The starting design is a 126-residue nanobody modeled against translation initiation factor 1A from a Candidatus Lokiarchaeota archaeon. The target sequence may represent just one domain of that protein.

Target: MPSRKSNKNSPHTTRRVRLPDRQDDEMFALVIEIYGGDRMLLKCEDGVTRIGIIRGKIRKRMWCRLGDIVLCIPWDWETKVKGKKEKALIVWRYTRTQVYWLENNGYLNEHLDLNNI

Starting nanobody: QVQLVESGGGSVQAGGSLRLSCAASGNTDSVEIYGWFRQAPGKEREGVAALLTFGDMTYYADSVKGRFTVSLDNAKNTVYLQMNSLKPEDTALYYCAADDDLKGARIETDSTYQYWGQGTQVTVSA

Computed backbone of the complex, before any changes:
């Protein structure tokens, strides 16, 4: 069985905008409501609405606003309870320039647009 | 550079309760997650409960849900495992574990954790 390297490491495709690490279950999410402190409501790219909690190590350096795009990791370890929202850990926030790049390159789906909420 | 010392183990009859403590020292400000694991004789070590040091995020194995509660006293850097309604199958050596780099979703897997205590024995008699 032949082994080959990933095309993501091609010298002709340099990416400066962080993309989700799918092996760590990272996904894009849209900030749709600010609860205050380190908590907010996220519409995630899988269509699920989750309570986002900013990772403690970066909380002082991450200020999210309505309409921001973030990376999150869903917290699937808690028992799902009807009427109780799931949680996600927020690990990254994109600048507006980075969001434009993501949009122009087709990375953001229909769940990640405030007009579609 | 995090040291963990468990205490509070002992012998109890089925239906009883015990509270385990895990005192953390060293670079504890860097810790993002604490976990409790257990290993019964002849079995692999298994995750029991976990708690993030931020947010209100916890994990419990199905076998202990509703009976065990993990908590953290940040002022004392001490993690607790309250074990109620104990059963003989809860008999095991219980370990406290910690990690300072929470990257994946494998919080129940012992390879995720960098720091470990020496363990405290819990014995539940019928």
């Amino acid at each position: 069985m032949p082994s080959r390297k990933s095309n993501k490491n091609s010298p002709h495709t340099t990416r400066r905008v962080r993309l989700p690490d799918r092996q760590d279950d990272e996904m894009f999410a849209l900030v749709i409501e600010i609860y205050g402190g380190d908590r907010m409501l996220l519409k995630c790219e899988d269509g699920v609405t989750r309570i986002g909690i900013i990772r403690g190590k970066i909380r002082k350096r991450m200020w999210c606003r309505l309409g921001d795009i973030v990376l999150c990791i869903p917290w699937d370890w808690e028992t799902k309870v009807k009427g109780k929202k799931e949680k996600a850990l927020i690990v990254w926030r994109y600048t507006r320039t980075q969001v434009y790049w993501l949009e122009n390159n087709g990375y953001l789906n229909e769940h990640l647009d405030l007009n579609n909420i | 550079q995090v040291q963990l010392v468990e205490s509070g183990g002992g012998s109890v009859q089925a239906g009883g309760s015990l509270r385990l403590s895990c005192a953390a020292s060293g670079n504890t400000d860097s810790v993002e997650i604490y976990g409790w694991f257990r290993q019964a004789p002849g079995k692999e070590r298994e995750g029991v409960a976990a708690l993030l040091t931020f947010g209100d995020m916890t994990y419990y194995a199905d076998s202990v849900k509703g009976r065990f509660t993990v908590s953290l006293d940040n002022a004392k850097n001490t993690v607790y495992l309250q074990m109620n309604s104990l059963k003989p199958e809860d008999t095991a050596l219980y370990y406290c574990a910690a990690d300072d780099d929470l990257k994946g979703a494998r919080i129940e897997t012992d390879s995720t954790y960098q720091y470990w205590g020496q363990g405290t024995q819990v014995t539940v008699s019928a």

Residues are numbered sequentially along each chain, not by an antibody scheme. All structures here are computed, and every statement about binding is a prediction drawn from the modeled interface, not a measurement.

The nanobody leans heavily on CDR2. Its L52 rests on target W75, F54 on target R55, G56 and L89, M57 on target I53 and W75, and Y59 on target W77. Binder D56 and T58 make backbone hydrogen bonds with target K87 and W75, respectively. E32 in CDR1 and D101 in CDR3 form salt bridges with target R55. Also in CDR3, D100 makes a backbone hydrogen bond with target K57, and I107 lies against both tryptophans. Framework K65 adds a hydrogen bond to target T79.

Each round mutates the incumbent, meaning the best design so far, and is judged against it. Mutations always refer to the binder.

Round 1. I107 in CDR3 packs against target W75 and W77. What does I107L do?

Prediction: The variant ranks worse and is dropped. It has no reliable pose, so its contacts cannot be read. Leucine matches isoleucine in size and hydrophobicity but branches one carbon farther from the backbone, which suggests that shape matters beside these two rings.

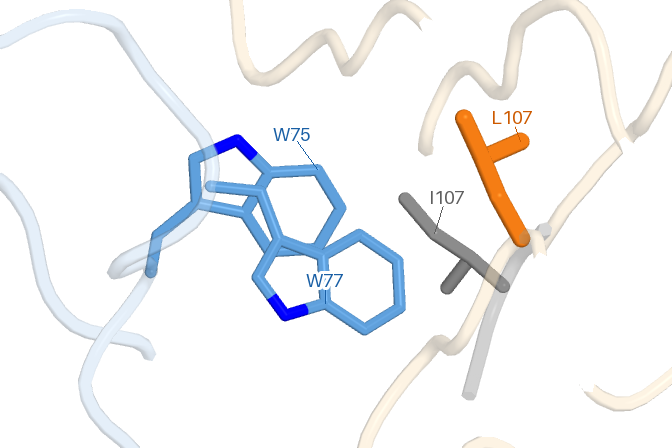
I107L is shown with target W75 and W77; in the close-ups the old side chain is gray, the new one orange and the target's residues blue. Throughout, dashed lines are the polar contacts of just the one model drawn; the description keeps to bonds found in a majority of the models.

Round 2. M57 in CDR2 rests on target I53 and W75, while A105 in CDR3 only grazes target D25 and W77. How do M57E and A105S fare together?

Prediction: Predicted binding is essentially unchanged, and the starting design stays. The pose shifts. E57 forms salt bridges with target R39 and K87 and packs on I53 and K87, while S105 brushes target D25 and the stretch from I73 to W77. Binder F54 gains target I53, and Y59 gains target W75 and E78. The new charge pairs may offset the loss of methionine against W75, but the two mutations cannot be judged separately here.

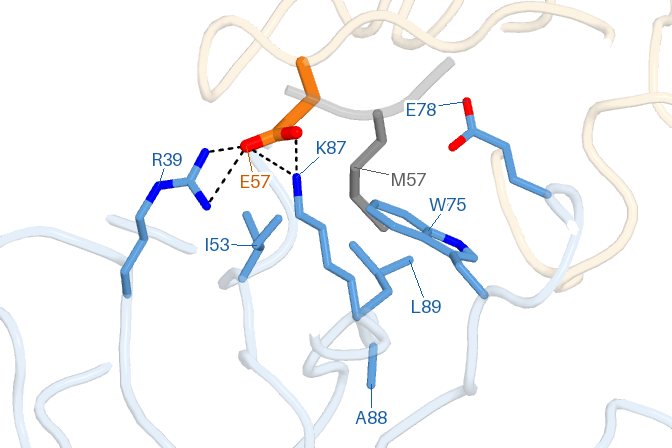
M57E is shown with target R39, I53, W75, E78, K87, A88 and L89.

Round 3. E108 in CDR3 makes only glancing contact with target W77. What follows from E108N?

Prediction: The variant ranks about level with the incumbent and is not kept. N108 now packs against W77, yet the closer contact brings no clear benefit. The negative charge at this position appears dispensable.

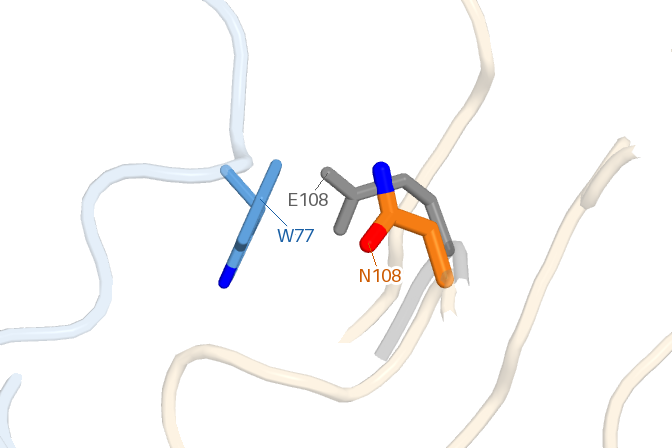
E108N is shown with target W77.

Round 4. L102 in CDR3 lightly touches target R55 and L89. What is the effect of L102F?

Prediction: Predicted affinity falls, and leucine stays. The variant's placement on the target is uncertain. A rigid aromatic ring may be hard to accommodate here without disturbing the neighboring parts of the loop.

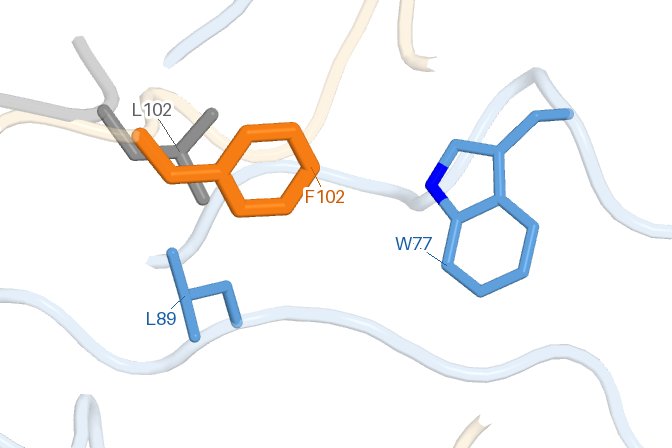
L102F is shown with target W77 and L89.

Round 5. Binder E108 still sits at the margin of target W77. How does E108L compare?

Prediction: This mutation is predicted to diminish binding and is discarded. No trustworthy pose emerges. Leucine is a common partner for tryptophan, but since asparagine is tolerated and leucine is not, this position may be better served by a polar group.

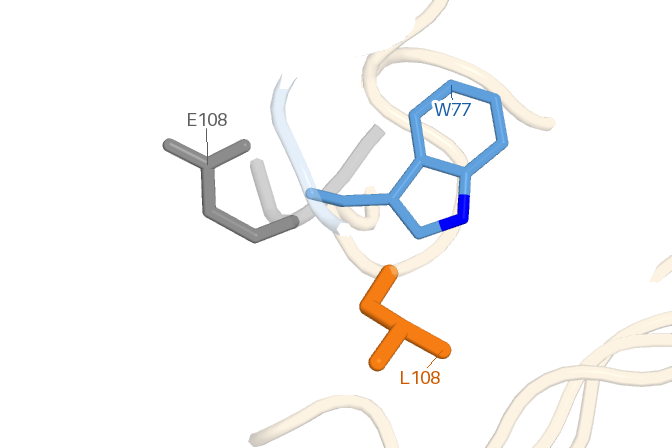
E108L is shown with target W77.

Round 6. In CDR3, G104 has no persistent contact with the target, and A105 skims target D25 and W77. What happens with G104E and A105E?

Prediction: The pair ranks worse and is set aside, without a dependable pose. Two new carboxylates near the target's acidic D24, D25 and E26 could be repelled. Losing glycine could also restrict the loop's shape, and neither mutation can be singled out.

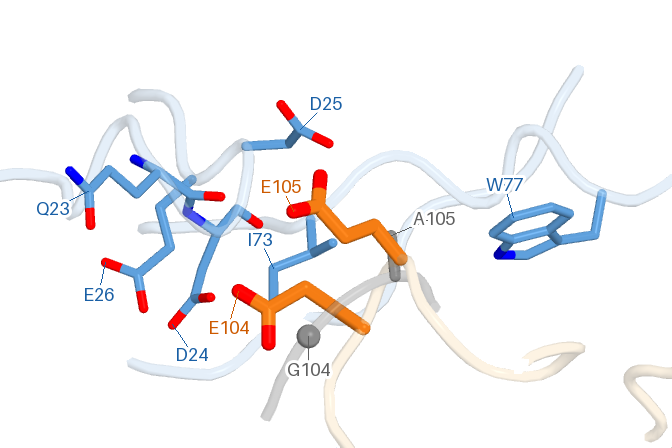
G104E and A105E are shown with the variant laid onto the earlier design's pose, beside target Q23, D24, D25, E26, I73 and W77.

Round 7. L52 in CDR2 lies against target W75. What does L52K bring?

Prediction: Predicted binding is sharply reduced, so the incumbent stands. The variant cannot be placed with confidence. Lysine probably brings a charge into a nonpolar contact, where shedding its surrounding water is costly, and the basic residues on this face of the target may add repulsion.

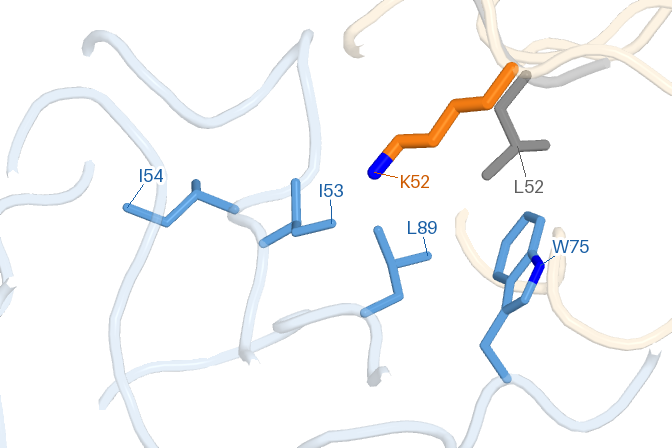
L52K is shown with target I53, I54, W75 and L89.

Round 8. Binder L52 and M57 both touch target W75, and M57 also meets target I53. How does the design respond to L52Y and M57F?

Prediction: Predicted affinity decreases, and both mutations are dropped. There is no reliable pose to inspect. Two aromatic rings may crowd a surface that aliphatic side chains already cover, though either one alone could be responsible.

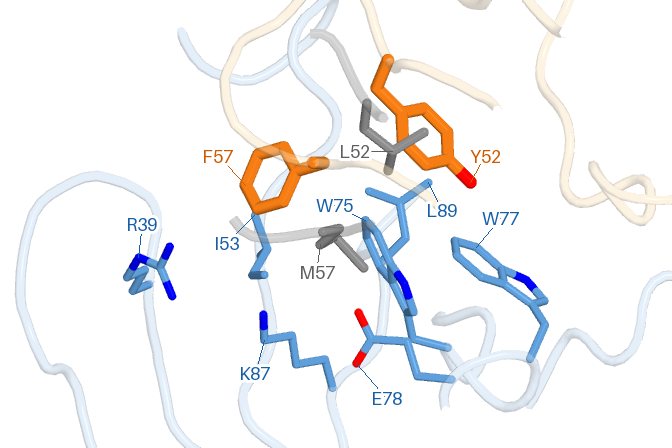
M57F and L52Y are shown with target R39, I53, W75, W77, E78, K87 and L89.

Round 9. In CDR3, D100 makes a backbone hydrogen bond with target K57, and E108 grazes target W77. Where do D100G and E108D leave the design?

Prediction: Predicted affinity holds roughly steady, and the incumbent remains. G100 keeps the bond to K57, as is plausible for a contact that needs no side chain at position 100. D108 packs on W77, much as asparagine does in round 3.

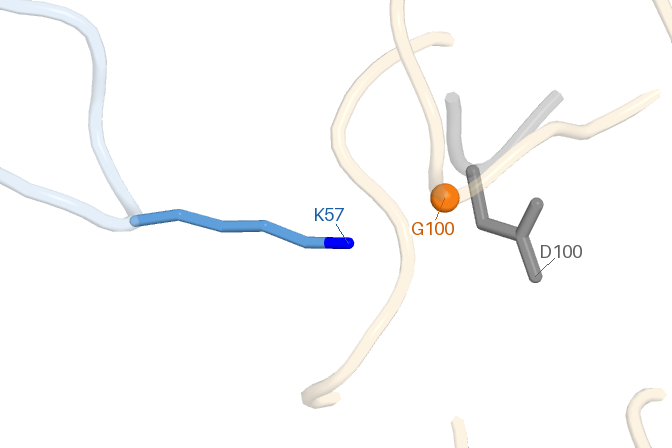
D100G is shown with target K57.

Round 10. G104 in CDR3 makes no lasting contact with the target. What comes of G104K?

Prediction: The variant ranks worse and is not carried forward. Its pose is uncertain, even though lysine could in principle pair with target D24. Both variants that replace G104 lose ground despite their opposite charges, which hints that the loop depends on glycine's flexibility or small size.

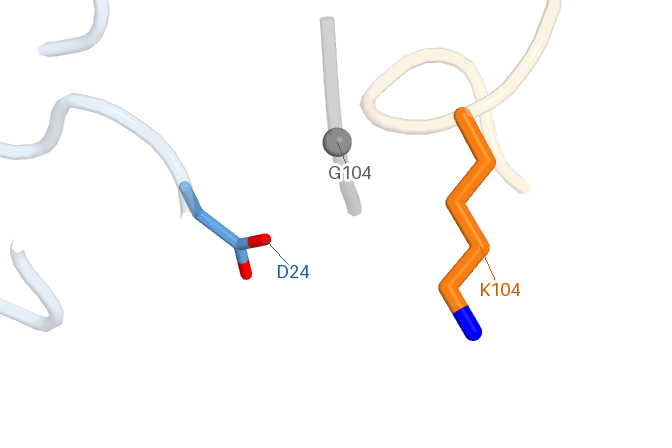
G104K is shown with target D24.

Round 11. E32 in CDR1 packs on target R55 and K57 and forms a salt bridge with R55, while Y59 in CDR2 rests on target W77. What do E32D and Y59F do?

Prediction: Predicted binding stays about the same, so neither is adopted. In a shifted pose, the shorter D32 keeps K57 but loses R55, and F59 spreads across target W75, W77 and E78. Binder S30 gains a backbone hydrogen bond with target K57, F54 reaches target I53, and A61 meets target W77. The added contacts may compensate for the missing salt bridge.

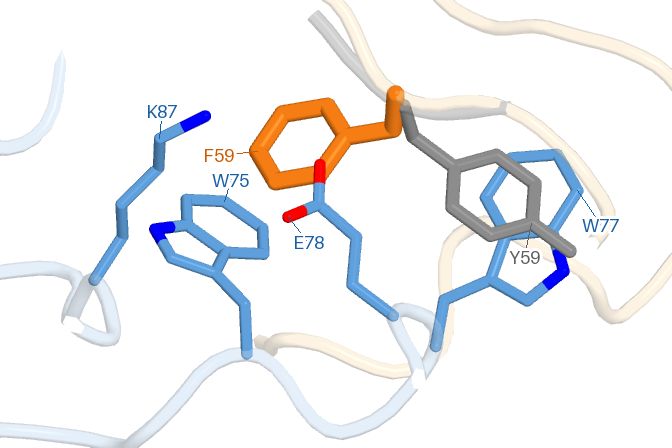
Y59F is shown with the old binder laid onto the new pose, beside target W75, W77, E78 and K87.

Round 12. I107 in CDR3 sits against target W75 and W77. What is the result of I107V?

Prediction: Predicted affinity rises, and this variant becomes the incumbent. V107 keeps both tryptophan contacts, and binder D56 gains a salt bridge with target K87. Valine retains isoleucine's branch next to the backbone while shedding one carbon, which may let the loop settle more comfortably against the rings.

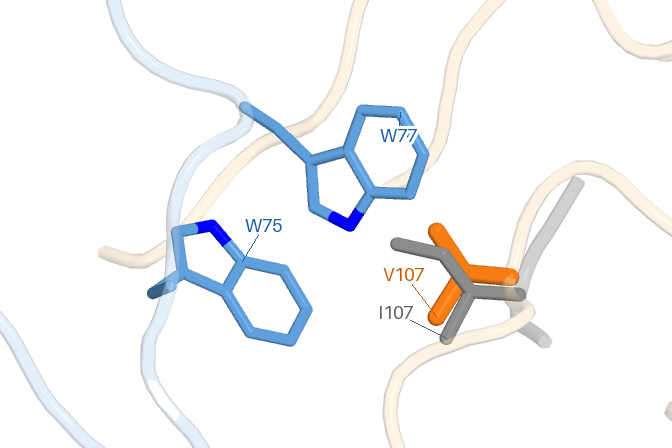
I107V is shown with the old binder laid onto the new pose, beside target W75 and W77.

Round 13. In the new incumbent, A105 in CDR3 packs on target W75 and makes a backbone hydrogen bond with target W77. How does A105S fare alone?

Prediction: The mutation is predicted to boost binding and joins V107 in the incumbent. S105 makes the same contacts as alanine, while the salt bridge between binder D56 and target K87 disappears. The contacts therefore do not explain the gain. One possibility is that the small hydroxyl helps steady the loop.

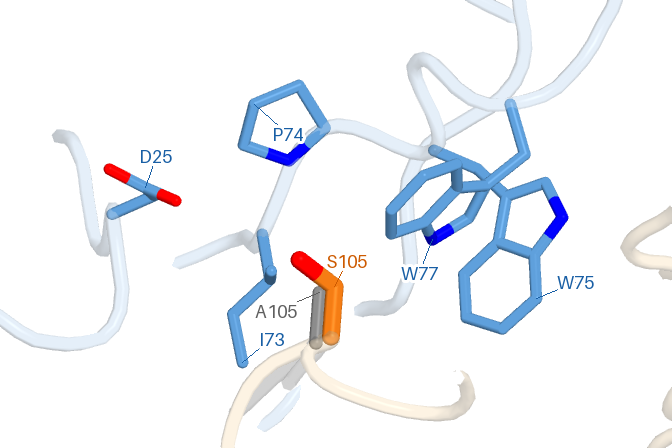
A105S is shown with target D25, I73, P74, W75 and W77.

Round 14. In CDR3, K103 has no regular target contact, and E108 now packs against target W77. What happens with K103R and E108N?

Prediction: The pair ranks better, and both are carried forward alongside V107 and S105. R103 just reaches target D24, N108 only brushes W77, and binder R106 loses a salt bridge with D24. These contacts offer no clear reason for the improvement. E108N alone makes little difference in round 3, but that is a different background, so the credit cannot be assigned to either mutation.

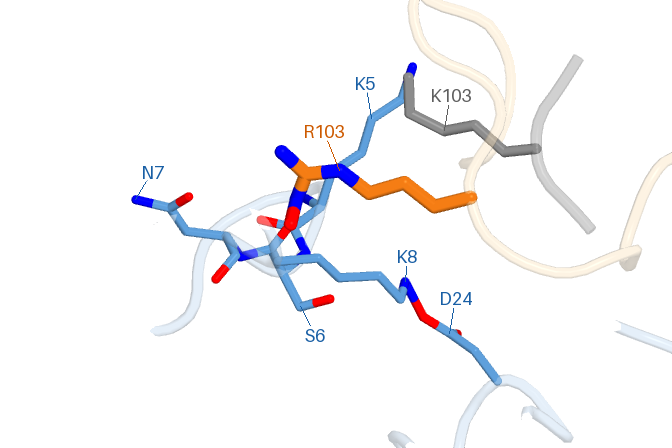
K103R is shown with target K5, S6, N7, K8 and D24.

Round 15. V107 in CDR3 contacts target W75 and W77. How does V107L compare?

Prediction: Predicted affinity drops steeply, and valine stays. As in round 1, leucine here yields no convincing pose. With valine ahead of isoleucine and leucine behind both, the site seems to favor a compact side chain that branches close to the backbone.

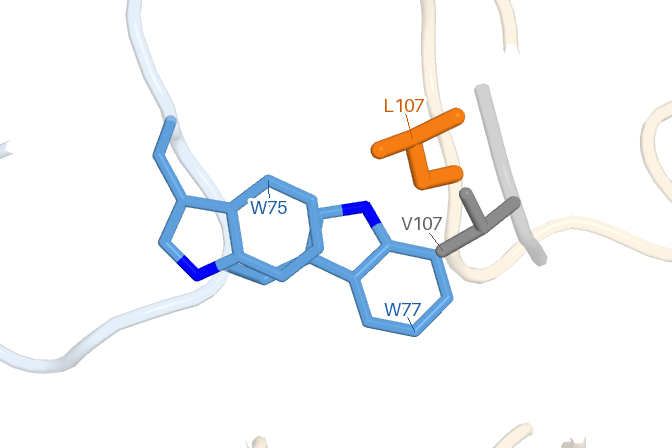
V107L is shown with target W75 and W77.

Round 16. M57 in CDR2 now packs against target I53, W75, K87 and L89. What does M57E do on this incumbent?

Prediction: The variant ranks far worse and is discarded, with no reliable pose. Glutamate is tolerated in round 2, also alongside S105, but there the pose shifts and salt bridges form. Methionine is more extensively packed in this incumbent, so replacing it may cost more, and the altered CDR3 may not suit the same shift.

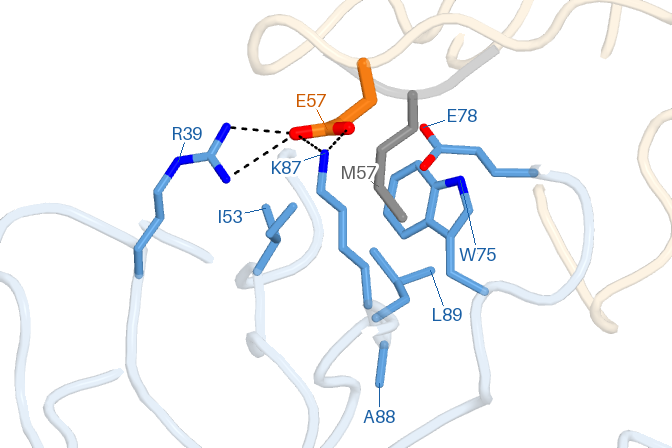
M57E is shown with target R39, I53, W75, E78, K87, A88 and L89.

Round 17. L102 in CDR3 now makes a backbone hydrogen bond with target R55. What follows from L102F in this setting?

Prediction: Predicted binding is greatly reduced, and the incumbent is kept. F102 packs on target W75, but the backbone bond to R55 is gone. Binder E32 stops packing on R55, and S105 loses both its packing on W75 and its bond with target W77. The ring seems to win its own contact by displacing others, consistent with the setback in round 4.

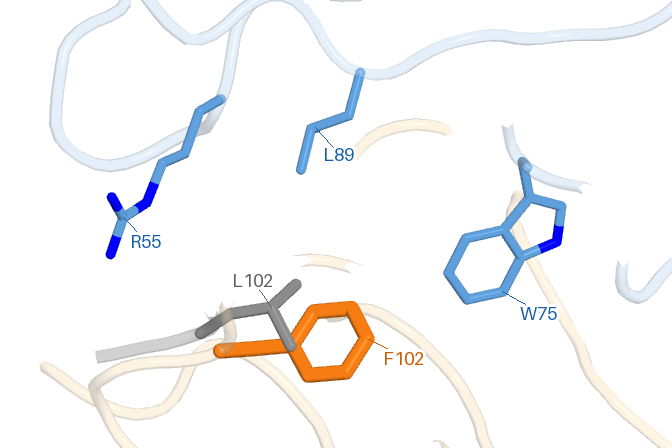
L102F is shown with target R55, W75 and L89.

The best design overall is the incumbent from round 14, carrying K103R, A105S, I107V and E108N, all in CDR3. It ranks far better than the start, and its predicted interface is moderately confident.

Final nanobody: QVQLVESGGGSVQAGGSLRLSCAASGNTDSVEIYGWFRQAPGKEREGVAALLTFGDMTYYADSVKGRFTVSLDNAKNTVYLQMNSLKPEDTALYYCAADDDLRGSRVNTDSTYQYWGQGTQVTVSA

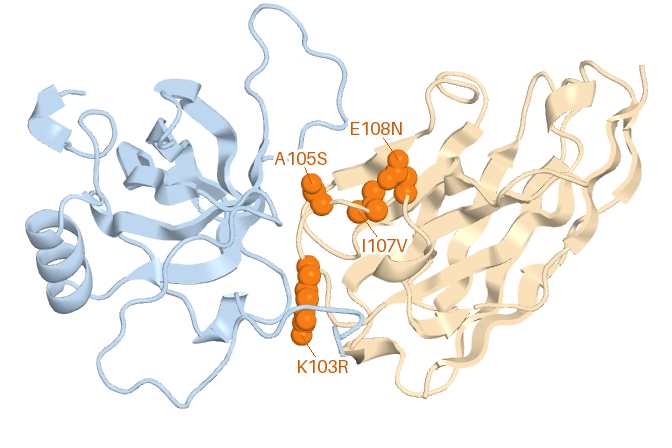
The whole final complex is shown with the target pale blue, the binder pale orange and the side chains that differ from the start as orange spheres.

The predictions favor a binder that covers target W75 and W77 with closely fitted side chains. In CDR2, that means leucine at 52, flexible methionine at 57 and an aromatic ring at 59, with F54 covering target R55, G56 and L89. In CDR3, they favor compact valine at 107 and small serine at 105, with leucine kept at 102 and glycine at 104. Position 108 tolerates the polar residues tried, and asparagine there does well together with arginine at 103.

Around this core, acidic binder residues meet the target's basic loop: E32 pairs with target R55, and D101 with target R55 and K57. Hydrogen bonds involving the backbone link binder G55, D56, T58, L102, S105 and R106 to target R39, K87, W75, R55, W77 and Q23, respectively.

The predictions argue against lysine at 52, aromatic rings at 52 and 57 together, phenylalanine at 102, charged replacements for G104, and leucine at 107 or 108. Glutamate at 57 is also disfavored in the final CDR3 background. Near these tryptophans, the modeled interface appears to reward precise shape more than added bulk.